Biochemist: This site on the copper chaperone CopZ from Sulfobacillus mixes nonpolar side chains and strand backbone with the charged residues of a helix. How does a nanobody cover such a surface while satisfying its polar groups?

The target is: MLTYDLKITGMHCVDCAHKVEAALQAVPGVTAAHVHYLKRRAQVTVENPTIVVDHLRQAVQAAGYDATPG

The starting nanobody is: QVQLQESGGGLVQPGGSLRLSCAASGSVDSINIMGWYRQAPGKQREPVAISTSEGHTAYAEPVKGRFTISRDNAQNKVYLQMNSLKPEDTAVYYCWLYDPRTRRESWGQGTQVTVSS

Modelled complex:
Amino acid sequence: MLTYDLKITGMHCVDCAHKVEAALQAVPGVTAAHVHYLKRRAQVTVENPTIVVDHLRQAVQAAGYDATPG
Amino acid sequence: QVQLQESGGGLVQPGGSLRLSCAASGSVDSINIMGWYRQAPGKQREPVAISTSEGHTAYAEPVKGRFTISRDNAQNKVYLQMNSLKPEDTAVYYCWLYDPRTRRESWGQGTQVTVSS
């Protein structure tokens, strides 16, 4: 298993962090996702390194935010 | 169609550092994932670290904070800086490339890393 550390932009409340976390947890192949509101970061654990990070970004974008390298 | 060549392995004492390099040649797509797996004696090959062509990185928990992956997209190279090495890091380290367009994996022949007193 590998863990991505993503920079999350557009969060301005704790409820935003919970929405991003739920969106990431719903992506097929994600085994864990934790969003740290004050740090503006997400740690996303995936079962297979071939899971394309664009799927993670797309889930965050669909929830109304963005995920970038960082 | 893609060839991977590792270098930089060796013998080092606990707490030491090594830097692995991997060069990819052949038909390397500009969109790819490169990284490192390792296999310790008597264990399954496991992923260590990856870097995407757009700059995202991911790490296995045992190496997080000690290992750093980086890449040079212009030269199709990936590097693994390994700090604070422990005996449990002893393994053959394999360079790995994944092409998401074709869903093909490519593997290097491996480089030995030995951490011992």
């Amino acid at each position: 298993m590998l863990t991505y550390d993503l920079k999350i932009t557009g969060m301005h409340c704790v409820d935003c962090a919970h929405k991003v976390e739920a969106a990431l947890q719903a992506v097929p192949g994600v085994t864990a996702a934790h969003v740290h509101y004050l740090k503006r970061r997400a740690q996303v654990t995936v079962e297979n390194p071939t899971i394309v990070v664009d799927h993670l970004r797309q889930a965050v974008q669909a929830a109304g935010y963005d995920a970038t390298p960082g | 169609q893609v060839q991977l060549q590792e270098s930089g392995g060796g013998l080092v004492q606990p707490g030491g550092s090594l830097r692995l390099s991997c060069a990819a040649s052949g038909s390397v797509d500009s969109i790819n994932i490169m990284g490192w797996y390792r296999q310790a004696p008597g264990k399954q090959r496991e992923p260590v670290a990856i870097s995407t062509s757009e700059g995202h990185t991911a790490y296995a928990e045992p190496v997080k904070g000690r290992f750093t992956i980086s890449r040079d997209n212009a030269q199709n190279k990936v590097y693994l800086q390994m700090n604070s090495l422990k005996p449990e890091d002893t393994a053959v380290y394999y360079c790995w490339l994944y092409d998401p367009r074709t869903r093909r994996e490519s593997w290097g022949q491996g480089t030995q890393v030995t951490v011992s007193s």

Structural biologist: The structures and outcomes here are all computed predictions, plausible but unmeasured. Numbering is sequential along each chain, with no antibody scheme. Initially, binder H56 in CDR2 lies against target Y4, V53, T68 and P69, and binder Y59 shares a backbone hydrogen bond with target T3. Binder P47, I50 and A58 gather around target L2, while binder Y37, W96 and Y98 cover the target loop at P49 and T50. Each step modifies the template, the best design so far.

Biochemist: In step 1, do E54D, H56F, Y98F and P100V strengthen or weaken the complex?

Structural biologist: They are predicted to strengthen it, and all four enter the template. Binder F56 keeps the histidine's partners and adds target L6, plausibly because a nonpolar ring suits that patch. In CDR3, F98 still meets target T50, and V100, like the proline, only grazes target V52. Binder D54 sits near target D54, a possible repulsion. No single substitution can take the credit.

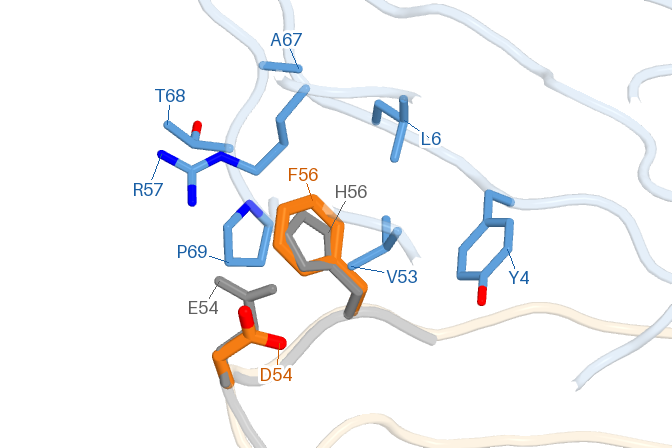
H56F and E54D, with old side chains gray and new ones orange, beside target residues in blue, including Y4, L6 and P69. Each close-up shows one of several predicted models, with close polar atoms joined by dashes; some don't hold up in repeat predictions, and the text doesn't count them.

Biochemist: Would step 2's V28I and S53T variant bind less well than the template?

Structural biologist: No, it is predicted to bind better, so both are kept. Neither position 28 in CDR1 nor 53 in CDR2 holds a steady target contact, before or after. Binder V100 now settles against target V52, so the extra bulk might adjust the loops, but direct contacts don't explain the gain.

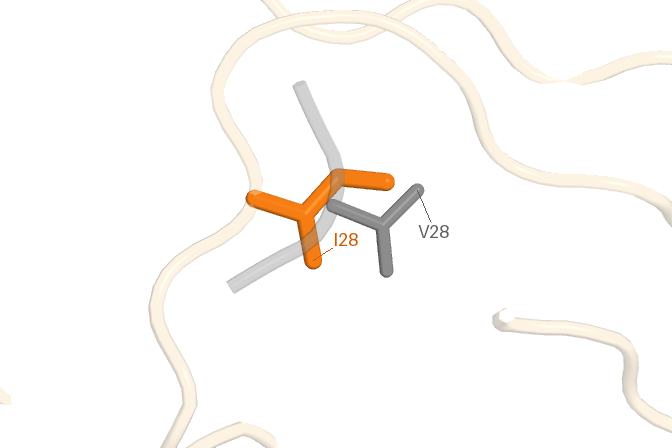
V28I, with no target residue near enough to draw.

Biochemist: Where does step 3, I31N with Y59R, land relative to the template?

Structural biologist: Above it in the predictions, and both carry forward. In CDR1, N31 brushes target D54, where isoleucine had no steady partner. Binder R59 retains the hydrogen bond to target T3, which uses only backbone atoms. These small differences leave the gain unexplained.

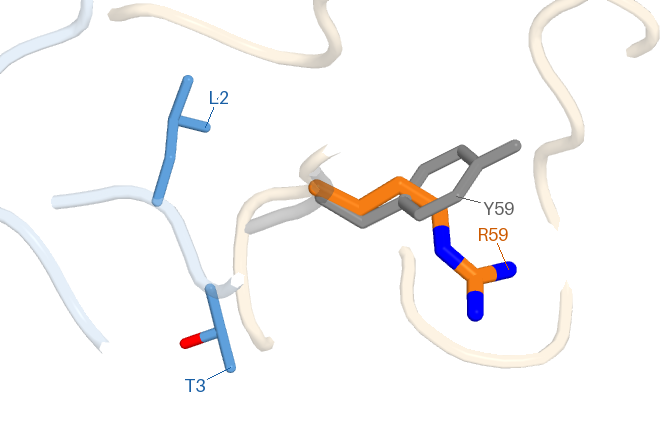
Y59R beside target L2 and T3.

Biochemist: What are I33M, F56Y, R59E and R103S likely to do to binding in step 4?

Structural biologist: Likely diminish it greatly, so the template stays. Binder Y56 gains a hydrogen bond to the backbone of target A67, E59 keeps its backbone bond, and M33 remains peripheral. However, S103 gives up arginine's light contact with target T50, and binder Y37 and W96 leave target P49. The new bond apparently cannot offset the other changes.

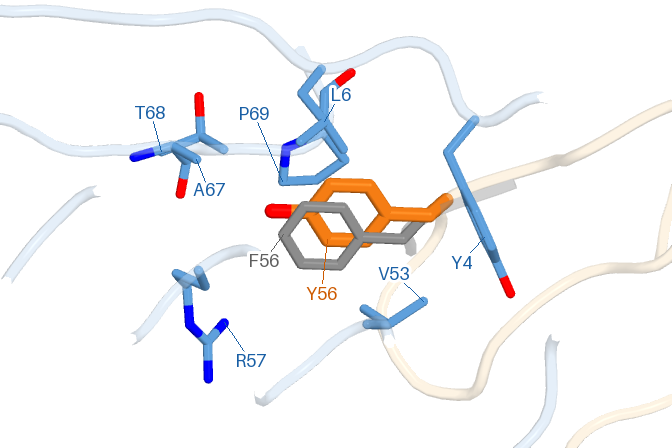
F56Y among target Y4, L6, A67 and P69.

Biochemist: For step 5, would you class binding with R59V and F98S as increased, decreased or unchanged?

Structural biologist: Sharply decreased, by prediction. Binder V59 still bonds to target T3, but little S98 only skims target T50, which the ring covered. Binder Y37 and W96 also lose target P49. Poorer coverage of that loop may be responsible, though valine could contribute.

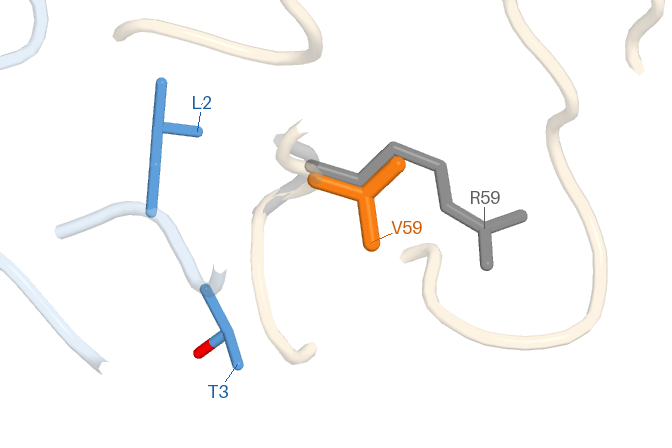
R59V beside target L2 and T3.

Biochemist: Do D54E and R59Y improve binding in step 6?

Structural biologist: No, they are predicted to be roughly neutral, and neither is kept. Binder E54 still puts negative charge near target D54, and Y59 preserves the backbone bond to target T3, so the main interactions change little.

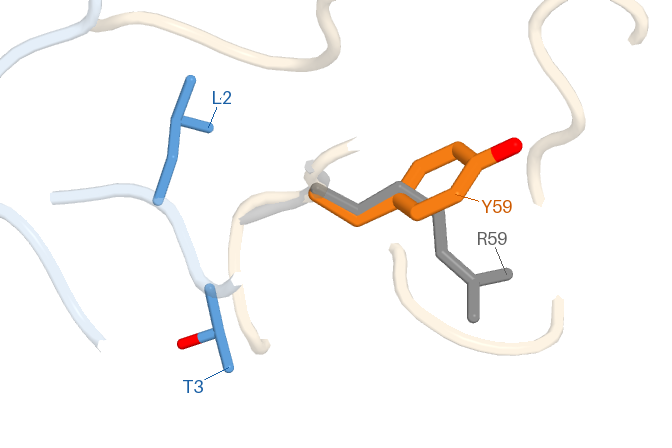
R59Y beside target L2 and T3.

Biochemist: Step 7 brings I33V, F56W, T57M and R103K. Is the complex stronger or weaker?

Structural biologist: Weaker, as modelled. Binder W56 reaches the same target residues as phenylalanine, and M57 stays as loosely engaged as threonine. V33 loses faint contacts with target P49 and V52, while K103 grazes target V52 instead of T50. The larger ring may fit less comfortably, but the contacts single out no cause.

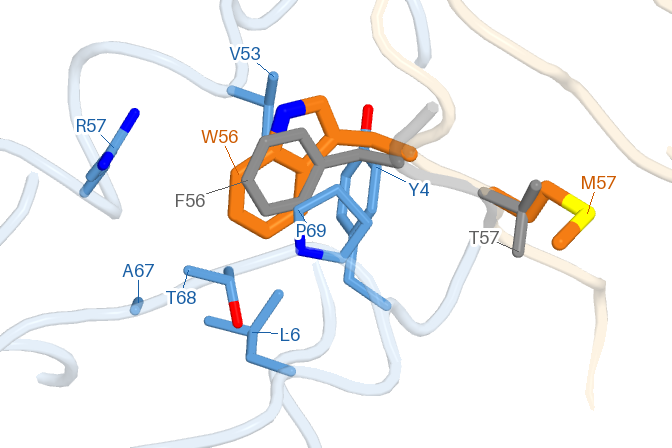
F56W and T57M with target Y4, L6, V53 and P69.

Biochemist: Would the T57I and F98T variant of step 8 bind less well than the template?

Structural biologist: Yes, less well by prediction. Binder I57 gains a backbone hydrogen bond to target D5, but T98 hardly reaches target T50, and binder Y37 loses target P49. As with serine, losing the ring at 98 may leave that loop poorly covered.

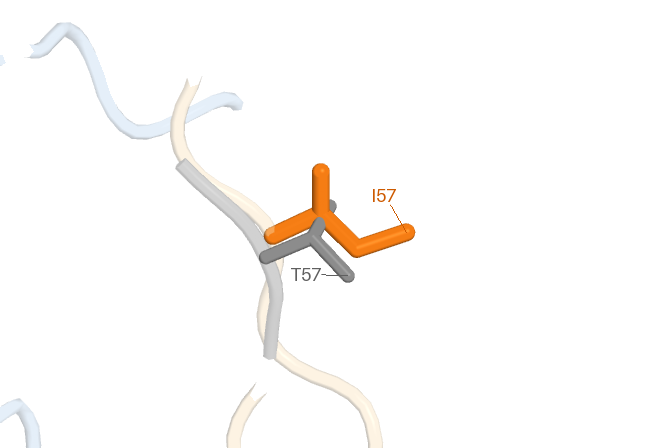
T57I, with no target residue near enough to draw.

Biochemist: Where do T57L and W96Q put step 9?

Structural biologist: Far below the template in the predictions. Binder L57, like threonine, only brushes target T3, Y4 and D5. Q96 loses tryptophan's contact with target P49 and just skims T50. Aromatic faces pair well with proline rings, so I suspect the smaller, polar glutamine.

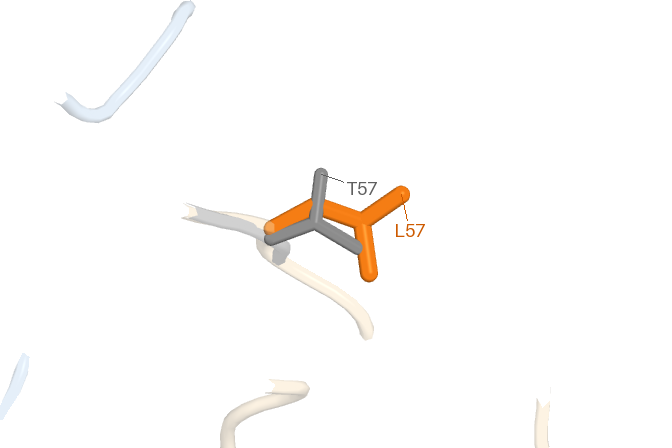
T57L, with no target residue in drawing range.

Biochemist: What are T52I, G55I, F56I and R59H likely to do in step 10?

Structural biologist: Likely diminish binding severely. No reliable arrangement of the complex emerges, so I can't describe new contacts. In the template, binder T52 lies lightly against target Y4 and V53, and G55 against target P69. Adding branched bulk there while removing the F56 ring could disrupt CDR2.

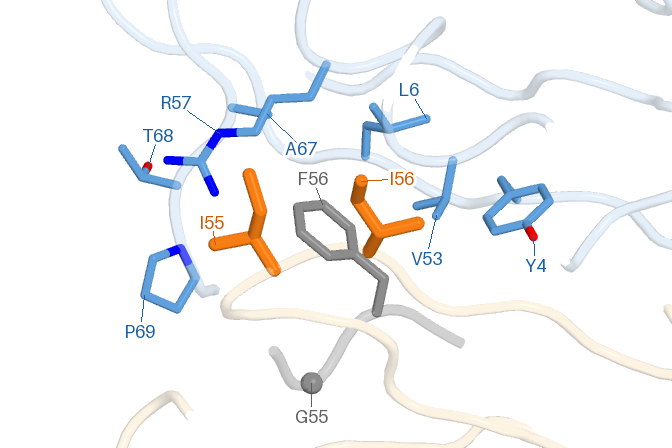
F56I and G55I with target Y4, V53 and P69.

Biochemist: How would you classify binding after step 11, N31D with R59Y?

Structural biologist: Essentially unchanged, as computed, so the template stays. Binder D31 replaces a neutral amide near target D54 with a like charge, and Y59 keeps the bond to target T3. Water may soften the repulsion at this peripheral position.

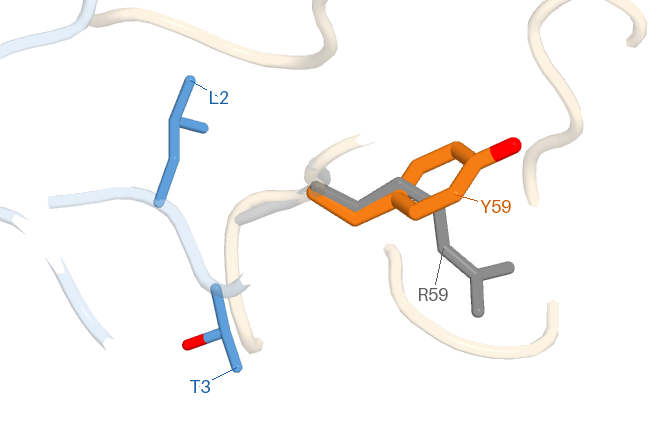
R59Y next to target L2 and T3.

Biochemist: Does pairing R59Y with R103G improve binding in step 12?

Structural biologist: No, predicted binding is much worse. The bond to target T3 persists, but G103 loses arginine's slight contact with target T50, and binder Y37 leaves target P49. Since R59Y is tolerated in steps 6 and 11, R103G is the likelier cause, perhaps because glycine loosens CDR3.

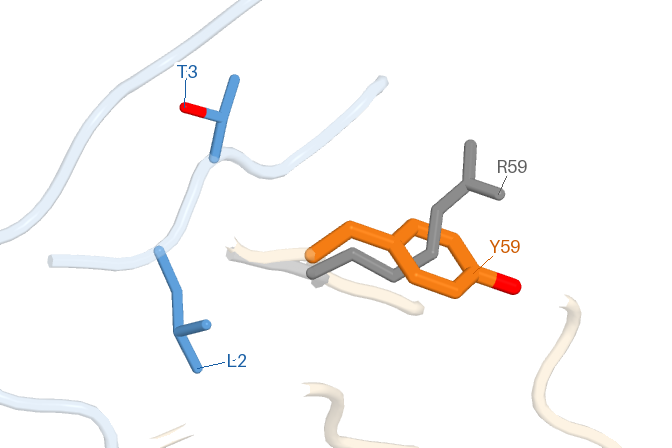
R59Y alongside target L2 and T3.

Biochemist: In step 13, do F56L, R59L, W96M and V100W strengthen or weaken the complex?

Structural biologist: They are predicted to weaken it greatly. Binder L56 picks up target R57 but loses V53, A67 and T68. L59 keeps its backbone bond, while M96, Y37 and P47 all lose target P49. Binder W100 spreads over target T50, I51, V53 and D54, and binder D54 forms a salt bridge with target R57. Those additions apparently don't replace the original fit.

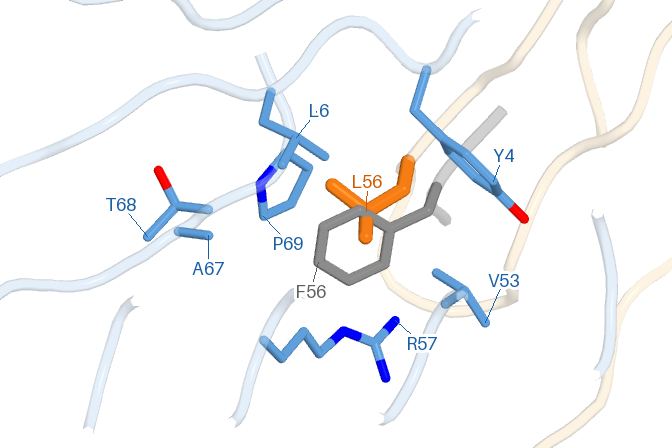
F56L among target Y4, L6, R57 and P69.

Biochemist: Would step 14, D54E with F56H, bind less well than the template?

Structural biologist: Yes, far less well by prediction. Binder H56 lacks phenylalanine's contacts with target V53 and A67, while E54 leaves target D54 and grazes P69. D54E is tolerated in step 6, which points to the smaller, more polar histidine.

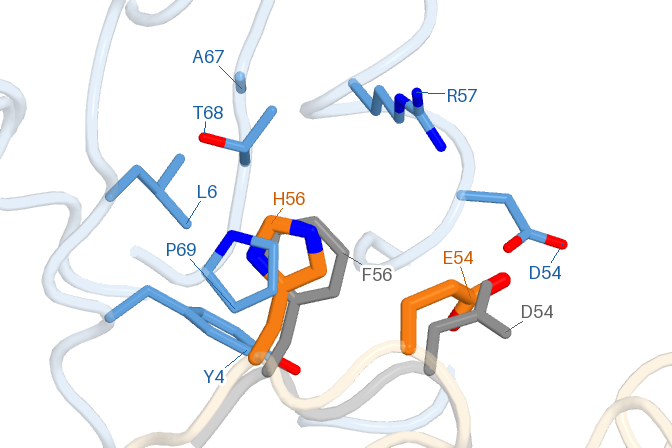
F56H and D54E with target Y4, L6, D54 and P69.

Biochemist: Where does step 15 land, with F56H and Y98 restored by F98Y?

Structural biologist: Far below the template, as modelled. Binder H56 loses target A67. Y98 still meets target T50, but binder Y37 and P47 lose target P49, and V100 loses target V52. The added hydroxyl's effect can't be separated from the histidine's.

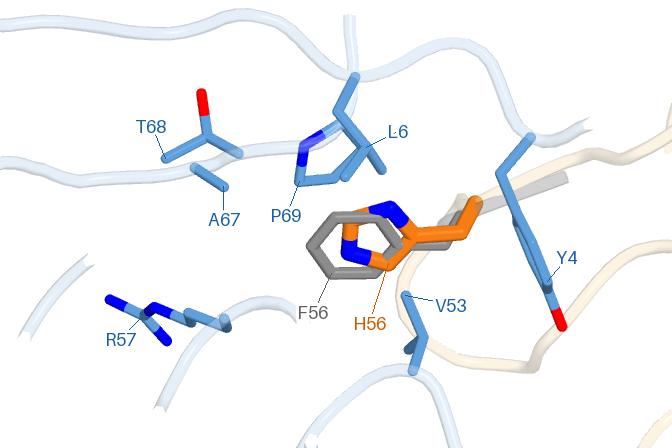
F56H among target Y4, L6, V53 and A67.

Biochemist: What are T53S and F56H likely to do in step 16?

Structural biologist: Likely diminish binding greatly. Binder position 53 has no steady target contact either way, and H56 again loses target A67. Histidine fares badly with three different companions, suggesting that H56F matters in step 1. Burying its polar nitrogens may be costly.

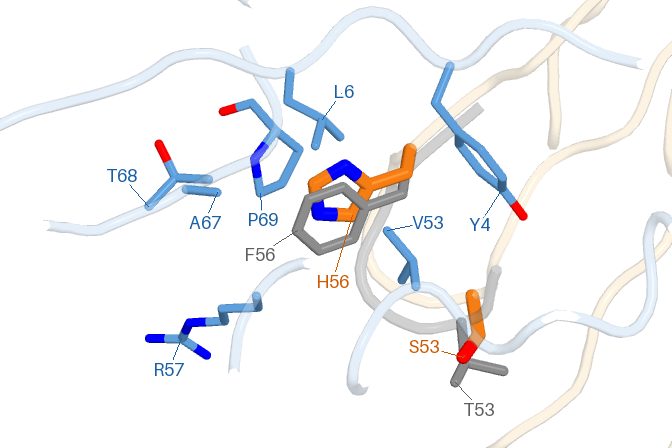
F56H and T53S with target Y4, L6, A67 and P69.

Biochemist: Is binding increased, decreased or unchanged with T57I and V100A in step 17?

Structural biologist: Decreased, by prediction. Binder I57 only brushes the target strand, without the bond to target D5 seen in step 8. A100 loses valine's contact with target V52, presumably being too short. Either substitution could contribute.

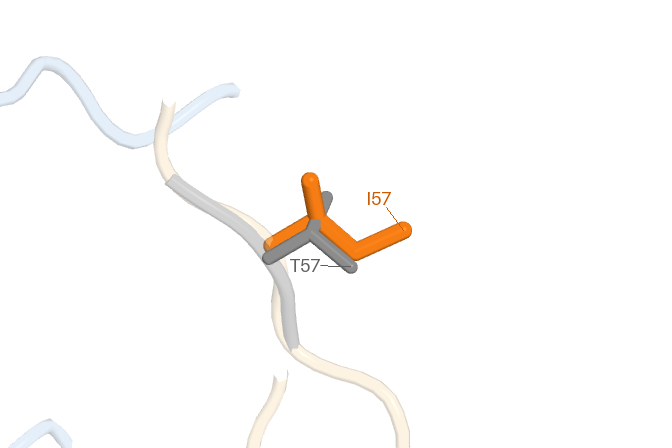
T57I, with no target residue close enough to show.

Biochemist: Do G55F and R59V improve binding in step 18?

Structural biologist: No, expected binding is far worse. Despite its size, binder F55 only grazes target P69, as glycine does, and V59 keeps its backbone bond. Binder F56 loses target A67, while Y37 and P47 lose target P49. Glycine may permit a loop shape that bulky residues resist, though R59V also appears in step 5's large decline.

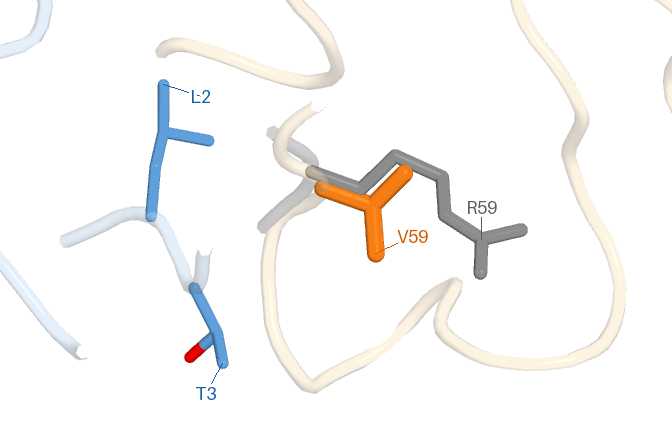
R59V next to target L2 and T3.

Biochemist: In step 19, do G55I and W96E strengthen or weaken the complex?

Structural biologist: They are predicted to weaken it severely, and the binder's placement is too uncertain to read contacts. The variant adds bulk where binder G55 approaches target P69, and puts a charge where W96 covers the nonpolar target P49. Either could be damaging.

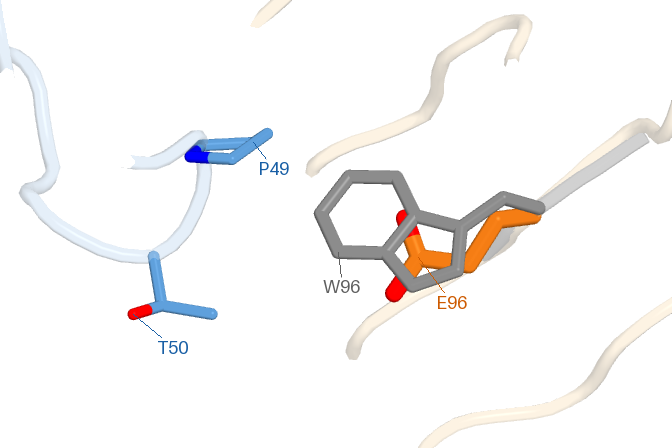
W96E, with the variant laid onto the template's pose, beside target P49 and T50.

Biochemist: Which design is best overall?

Structural biologist: The one from step 3, predicted to bind far better than the start. It carries V28I, I31N, S53T, E54D, H56F, Y59R, Y98F and P100V.

Its sequence is: QVQLQESGGGLVQPGGSLRLSCAASGSIDSNNIMGWYRQAPGKQREPVAISTTDGFTARAEPVKGRFTISRDNAQNKVYLQMNSLKPEDTAVYYCWLFDVRTRRESWGQGTQVTVSS

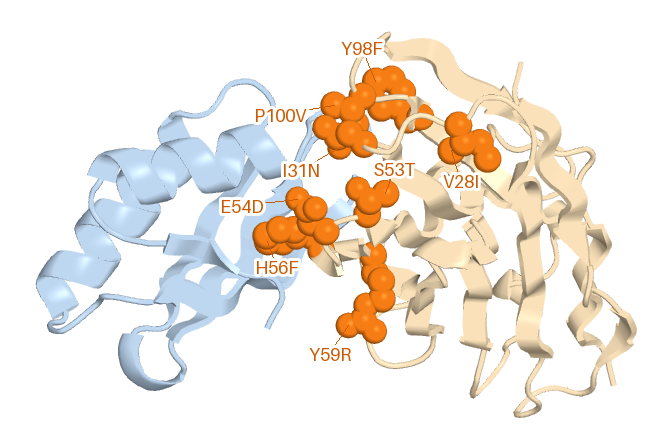
The final complex, target pale blue and binder pale orange, with side chains that differ from the start as orange spheres.

Biochemist: So what does this target want from a binder?

Structural biologist: The predictions favor phenylalanine at binder 56, against target Y4, L6, V53, A67, T68 and P69. They also favor nonpolar coverage of the target loop: binder Y37, P47, I50 and W96 around target P49, F98 on target T50, and V100 on target V52. Along the strand, binder A58 meets target L2 and Y4, and position 59 bonds through its backbone to target T3, with arginine or tyrosine both acceptable.

They argue most clearly against histidine at binder 56 and glycine in place of R103. Other replacements for F56, bulk at 55, replacing T57, and shrinking 96, 98 or 100 also look unfavorable, although each comes with other substitutions. Like charges near target D54 appear tolerable, so the predictions favor preserving the close nonpolar fit over trading it for an extra hydrogen bond or salt bridge.